The binder, a nanobody, covers a helical face of a carrier domain-containing protein and the loop beside it. This surface has a nonpolar middle, with basic side chains along one edge and acidic ones along another. All structures and binding effects here are computational predictions, with no experimental measurement behind them.

Target: MTSTDLAAEIHEYIVATFLDGEDGEDLTHDYDLIASGVIDSLGLVRMVSHIGRLYELPVDDLDFGPDDFRSIAAITAFIGANSRALAA

Starting nanobody: QVQLVESGGGSVQAGGSLRLSCAASGQTRGIWLMGWFRQAPGKEREGVAALITGFGMTYYADSVKGRFTVSLDNAKNTVYLQMNSLKPEDTALYYCAAGRLSDDMSYGGDDYDYWGQGTQVTVSA

Predicted structure:
Amino acid sequence: MTSTDLAAEIHEYIVATFLDGEDGEDLTHDYDLIASGVIDSLGLVRMVSHIGRLYELPVDDLDFGPDDFRSIAAITAFIGANSRALAA
Amino acid sequence: QVQLVESGGGSVQAGGSLRLSCAASGQTRGIWLMGWFRQAPGKEREGVAALITGFGMTYYADSVKGRFTVSLDNAKNTVYLQMNSLKPEDTALYYCAAGRLSDDMSYGGDDYDYWGQGTQVTVSA
């Protein structure tokens, strides 16, 4: 899986989950999802849970914070660096 | 495998303050949510305040905003609820609760896996 394919998957997830399926054409990969209010505190935790299961991230043992989930680019990089499912 | 022990409840006059404590022990790794709930006689249990431990983010019910403060002492695995400007309607049994990470996590009671026994708060007019 390329980083472009992963970023597209994350974009689709955010649109479906946090934008109620609305078209996210203005949602760039550097757009600040937390400051903008797209993702609130529970949304962050739910996304960590979802992504952790889907990409096999050891989230209880990793050292990370809200900044790692602030944008699509950040989320994609975090997954790429830590995913057991993608490290084949 | 997580134990929660509340303390700090009691009786106080309206306008007074109390600080509740919730000491967590056991397998606390992977606890992402700690919250305070209350239940008055004849009412449903309601969420009062919560803290997302991994990110330090807090939530308050509208009825307590500006009067109550939730905080965490990581070294002691202890969550506090500072209750100021108490009103008779704050009279309730207060519960500490803790939750592990989940996809549909909420500040409501459905995602809390562990509960304390409760501590009584009574506010006299």

Numbering is sequential along each chain and follows no antibody scheme. Each mutant is made from the template, the best design so far, and compared with it. Replacements are always in the binder.

## Mutant 1: L101→F/D103→S/Y107→M

This CDR3 mutant is predicted to bind more weakly, and its pose is uncertain. In the template, L101 rests on target V45, V48 and S49, D103 forms a salt bridge with target R53, and Y107 hydrogen-bonds to target S41. Serine lacks the charge and methionine the hydroxyl, but their effects cannot be separated from that of the larger ring at 101.

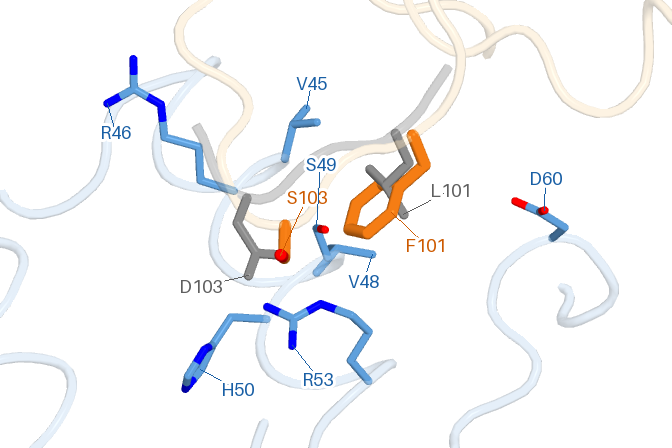
L101→F/D103→S overlaid on the template's pose near target V45, S49 and R53, with old side chains gray, new ones orange and target residues blue. Here and below, any dashes link polar atoms that lie close in one sampled model; a bond that most other predictions lack is treated as absent in the text.

## Mutant 2: I52→F

I52→F, in CDR2, is predicted to be deleterious. Binder I52 sits against target S41 and V45, and with phenylalanine no reliable pose emerges. The space probably suits a compact branched side chain better than a ring.

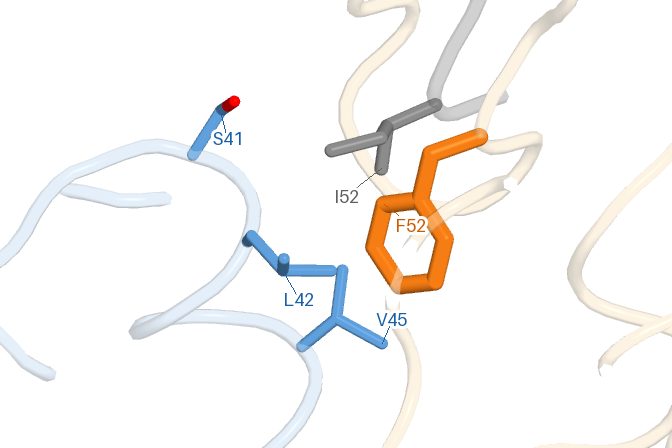
I52→F beside target S41, L42 and V45.

## Mutant 3: L101→I/D103→F/M105→W

Much weaker binding is predicted for this combination, which cannot be placed with confidence. Phenylalanine cannot reproduce the bonds from binder D103 to target S49, H50 and R53. Isoleucine and tryptophan also reshape the side chains that cover target V45, so several causes are plausible.

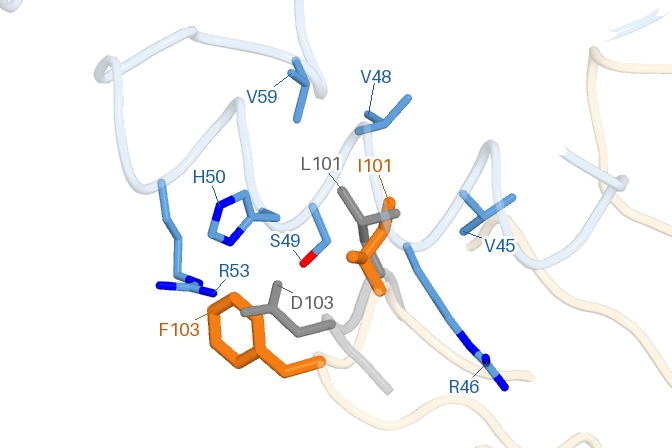
L101→I/D103→F overlaid on the template's pose near target V45, S49, H50 and R53.

## Mutant 4: D103→F/S106→Y/Y107→L

These replacements are predicted to be strongly deleterious, again without a dependable pose. They remove the acid facing target R53 and the hydroxyl facing target S41. They also put a large ring at binder 106, where serine only grazes target L42 and R46 and room may be limited.

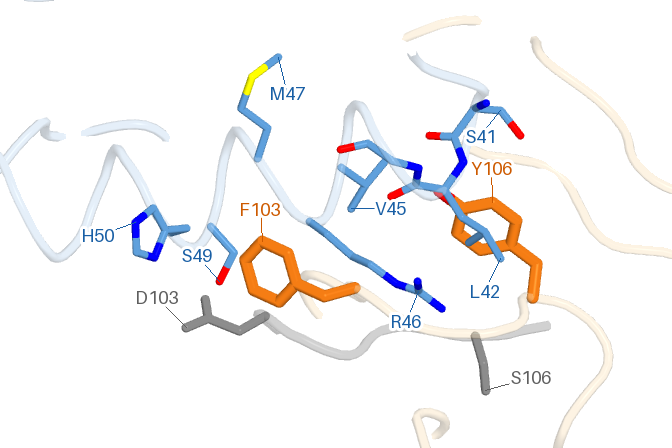
D103→F/S106→Y overlaid on the template's pose near target L42, R46, S49 and H50.

## Mutant 5: G54→R

With G54→R in CDR2, the nanobody is predicted to bind much more tightly. Glycine makes no lasting contact, whereas arginine hydrogen-bonds to the backbone of target V59, D60 and L62. Binder W32 also gains contact with target V59. Arginine's long reach and hydrogen-bond donors likely suit the exposed carbonyls of this acidic loop. The mutant becomes the template.

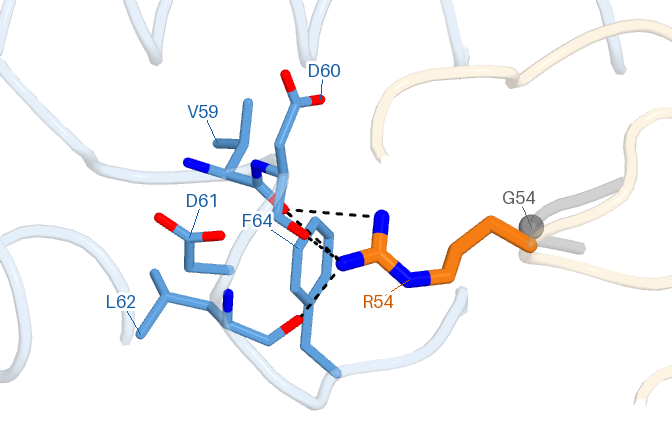
G54→R beside target V59, D60 and L62.

## Mutant 6: M57→Y/D103→E

This pair is predicted to be neutral and is not kept. Binder Y57 retains methionine's contacts with target S41 and L44 but loses P66. Binder E103 preserves the salt bridge to target R53 and bonds to the side chain of H50 instead of its backbone. Similar chemistry appears to do a similar job.

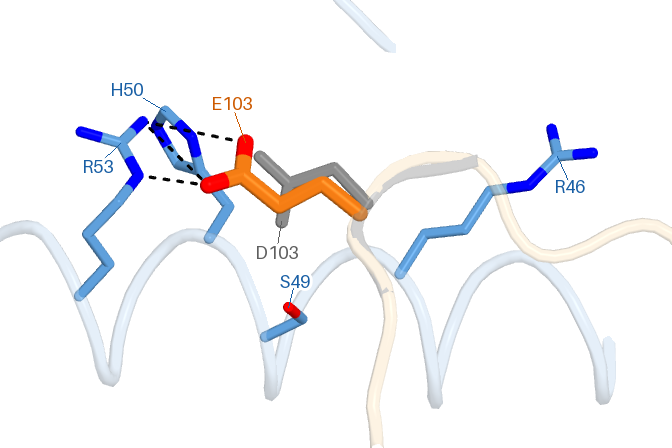
D103→E beside target S49, H50 and R53.

## Mutant 7: M57→Y/M105→I

Predicted binding is about the same, so the template stands. Binder Y57 again lies on target S41 and L44. Binder I105 loses methionine's contact with target V45 but keeps the backbone hydrogen bond to R46. Elsewhere, binder R54 settles against target D60 and gives up its bond to L62, while binder I52 and L101 lose some packing.

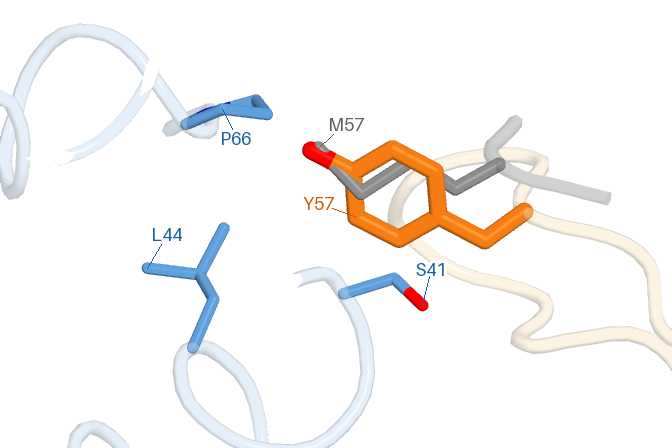
M57→Y beside target S41, L44 and P66.

## Mutant 8: L101→F/S106→F

The two phenylalanines are predicted to be highly deleterious, and the model finds no convincing pose. Binder L101 fits against target V45 and S49, while S106 only brushes target L42 and R46. Either ring could crowd the helix and displace CDR3.

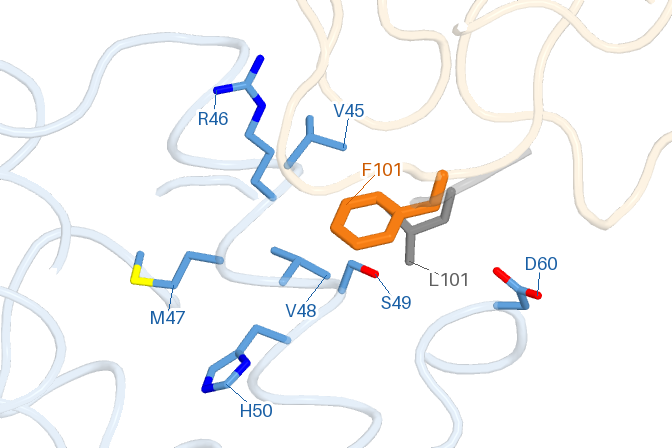
L101→F overlaid on the template's pose near target V45, V48 and S49.

## Mutant 9: M105→V/G108→S/D110→L

This mutant is predicted to bind more weakly. Binder V105 keeps the contacts with target V45 and R46 and adds L42, while positions 108 and 110 stay clear of the target. Binder D103 loses its bond to the backbone of target H50. The contacts explain little here, and an effect on the shape of CDR3 is possible.

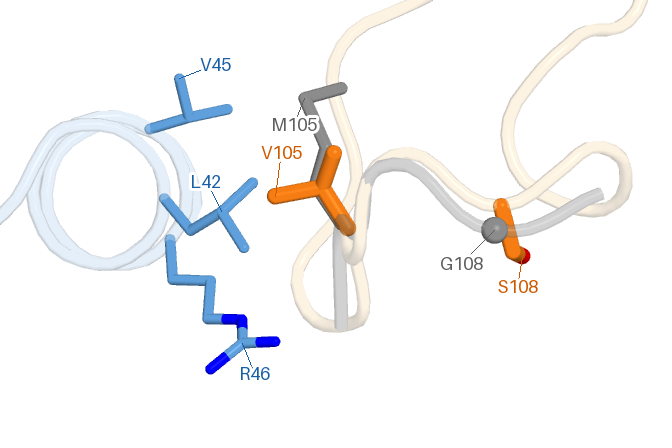
M105→V/G108→S with target L42, V45 and R46.

## Mutant 10: G99→A/D103→E

This CDR3 pair is predicted to be beneficial and becomes the template. Binder E103 keeps the salt bridge to target R53, bonds to the H50 side chain and adds packing against S49 and R53. Neither glycine nor alanine at 99 makes steady target contact. Since D103→E was part of a neutral mutant earlier, alanine may help by stiffening the loop, but it is not tested alone.

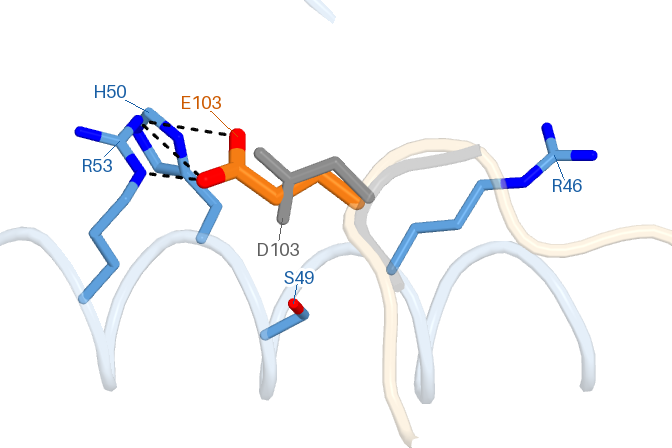
D103→E beside target R46, S49, H50 and R53.

## Mutant 11: M105→I

On its own, M105→I is predicted to be neutral and is not adopted. Like methionine, isoleucine covers target V45 and keeps the backbone hydrogen bond to R46. That bond needs no particular side chain, which may explain the tolerance.

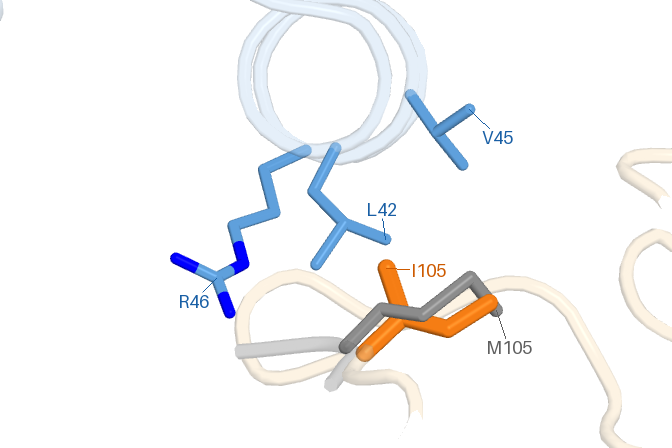
M105→I beside target L42, V45 and R46.

## Mutant 12: G30→R/W32→V/D104→G

A large loss of binding is predicted here. Binder W32 spans target V48, V59 and F64 and hydrogen-bonds to D60, whereas valine merely grazes target V45. Binder R30 gains a salt bridge with target D60, but binder R29 loses its own with D61. Position 104 stays peripheral. Losing the broad indole ring is the likeliest cause, and the new charge pair does not appear to compensate.

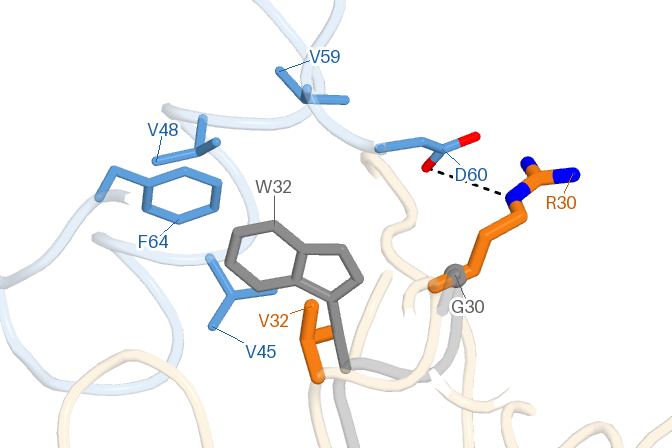
G30→R/W32→V beside target V48, V59, D60 and F64.

## Mutant 13: F55→V/M57→N/S106→L

The prediction is strongly deleterious, with no trustworthy pose. Binder F55 lies across target L44, V45, V48, F64, G65 and P66, an area valine is probably too small to cover. Asparagine also brings a polar group to binder 57, next to target L44 and P66, and leucine adds bulk at 106.

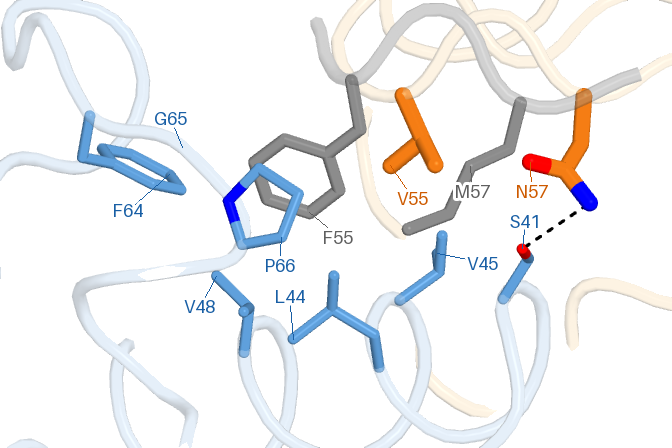
F55→V/M57→N beside target L44, V48, F64 and P66.

## Mutant 14: I52→E/F55→K

This CDR2 mutant is predicted to bind far more weakly, and its placement is unresolved. Both original side chains contact the nonpolar patch around target V45. Burying charges there would mean stripping away their water with little in return, a likely reason for the loss.

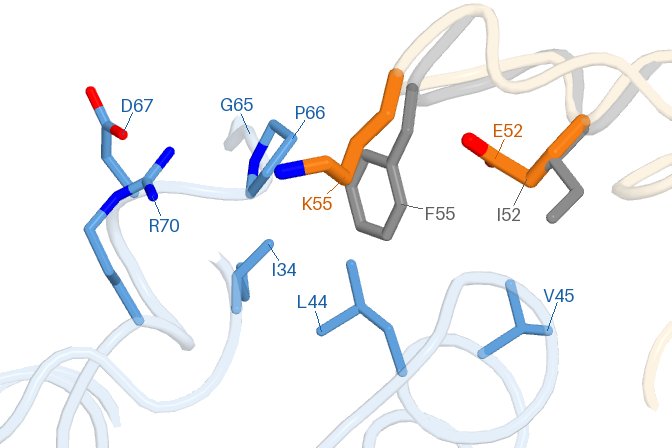
I52→E/F55→K overlaid on the template's pose near target L44, V45 and P66.

## Mutant 15: G30→K/M57→Y/D111→S

Tighter binding is predicted, and all three replacements enter the template. Binder Y57 meets target S41, L44 and P66, as methionine does. Binder K30 only skims target D60, and position 111 makes no steady contact. The contacts do not explain the gain. A more positive binder may suit the acidic target, but no single replacement can be credited.

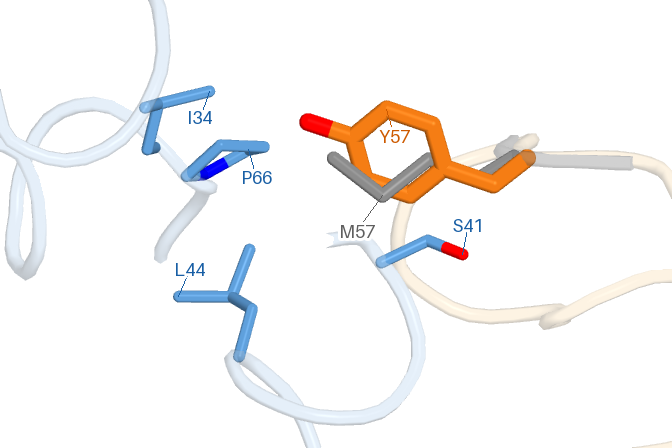
M57→Y beside target I34, S41, L44 and P66.

## Mutant 16: W32→L/E103→K/D104→Y

This combination is predicted to be very deleterious and yields no credible pose. Lysine at binder 103 would face target R53 with a like charge, replacing a salt bridge with repulsion. Leucine at 32 is smaller than tryptophan and cannot hydrogen-bond to target D60 through its side chain. Either could matter, as could the new ring at 104.

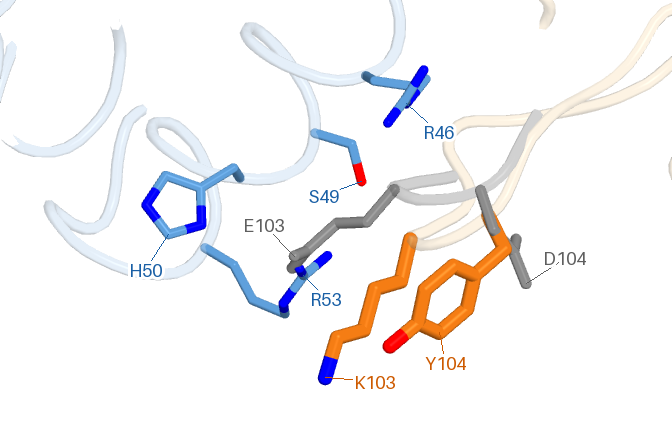
E103→K/D104→Y beside target R46, H50 and R53.

## Mutant 17: E103→D

Returning to aspartate is predicted to be neutral, so glutamate stays. Binder D103 keeps the salt bridge with target R53 and hydrogen-bonds to S49 and the H50 backbone. The negative charge seems to matter more than side-chain length.

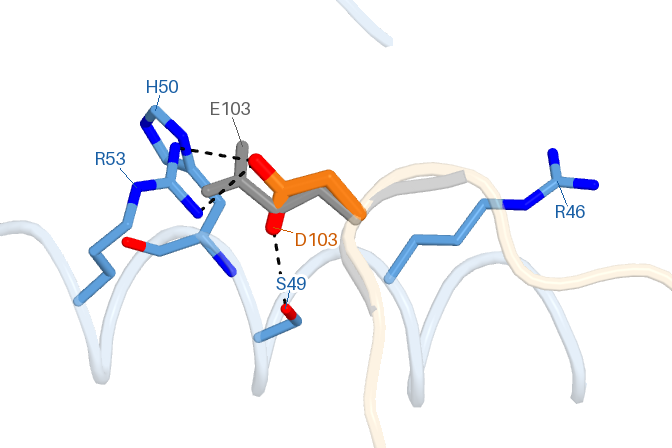
E103→D beside target S49, H50 and R53.

## Mutant 18: W32→F/F55→L

These replacements are predicted to weaken binding greatly. Binder F32 still touches target V59 and F64 but loses V48 and the hydrogen bond to D60. Binder L55 no longer reaches target V45 or V48. A new salt bridge from binder K30 to target D60 does not offset this, suggesting that these positions need size and shape as well as nonpolar character.

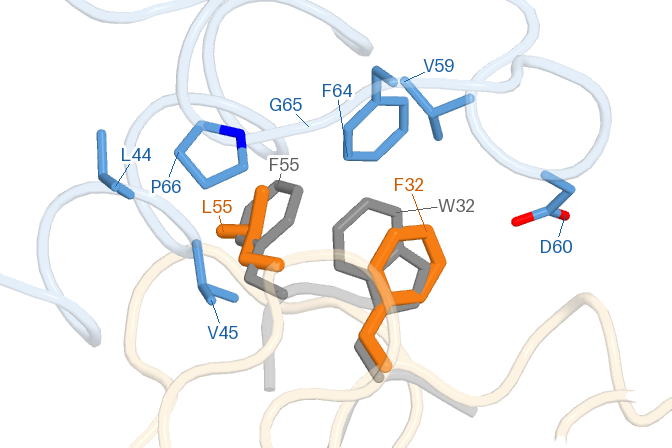
W32→F/F55→L beside target L44, V45, V59, D60 and F64.

## Mutant 19: D104→Q

D104→Q leaves predicted binding essentially unchanged and is not retained. Both side chains make only glancing contact with target R46, so this acid appears to contribute little.

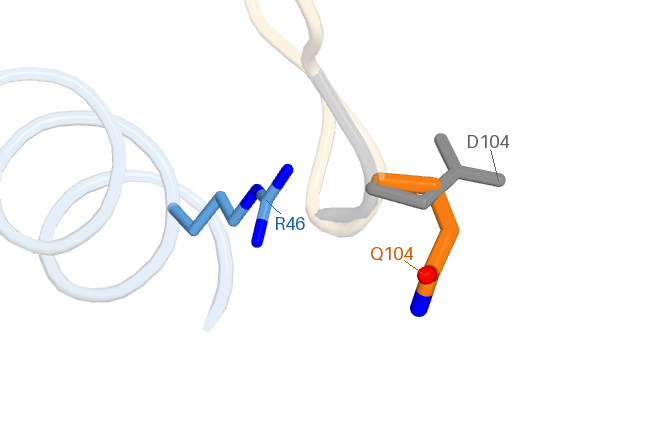
D104→Q beside target R46.

## The final design and the target's preferences

The best design is mutant 15, which carries G30→K/G54→R/M57→Y/G99→A/D103→E/D111→S relative to the start. It is predicted to bind much more tightly than the starting nanobody, with a confidently modelled interface.

Final nanobody: QVQLVESGGGSVQAGGSLRLSCAASGQTRKIWLMGWFRQAPGKEREGVAALITRFGYTYYADSVKGRFTVSLDNAKNTVYLQMNSLKPEDTALYYCAAARLSEDMSYGGDSYDYWGQGTQVTVSA

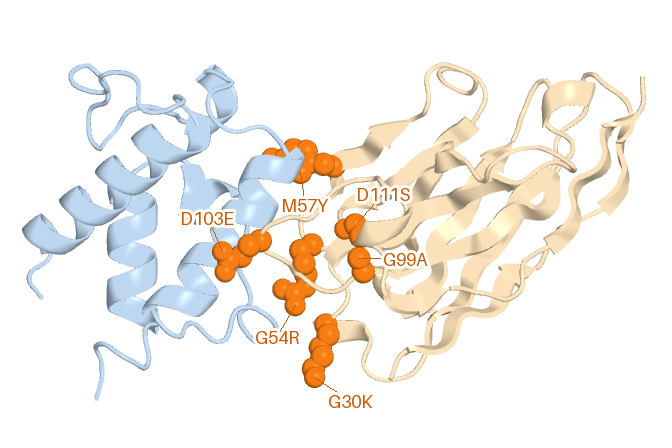
The final complex, with the target pale blue, the binder pale orange and side chains that differ from the start as orange spheres.

The predictions favor large aromatics over the nonpolar center, with binder W32 on target V48, V59 and F64, and binder F55 reaching from target L44 to P66. Around target V45 they favor aliphatic side chains: I52, L101, and methionine or isoleucine at 105. Binder 57 accepts methionine or tyrosine.

At the acidic loop, the clearest predicted gain comes from binder R54 bonding to the target backbone, while binder R29 pairs with target D61. At the basic edge, either acid at binder 103 pairs with target R53. Binder Y107 supplies a hydrogen bond to target S41, though it is never varied alone.

The predictions disfavor a phenylalanine at binder 52. On the evidence of combined replacements, they also argue against shrinking 32 or 55, placing charges on the nonpolar patch, removing the acid at 103, and adding bulk at 101 or 106.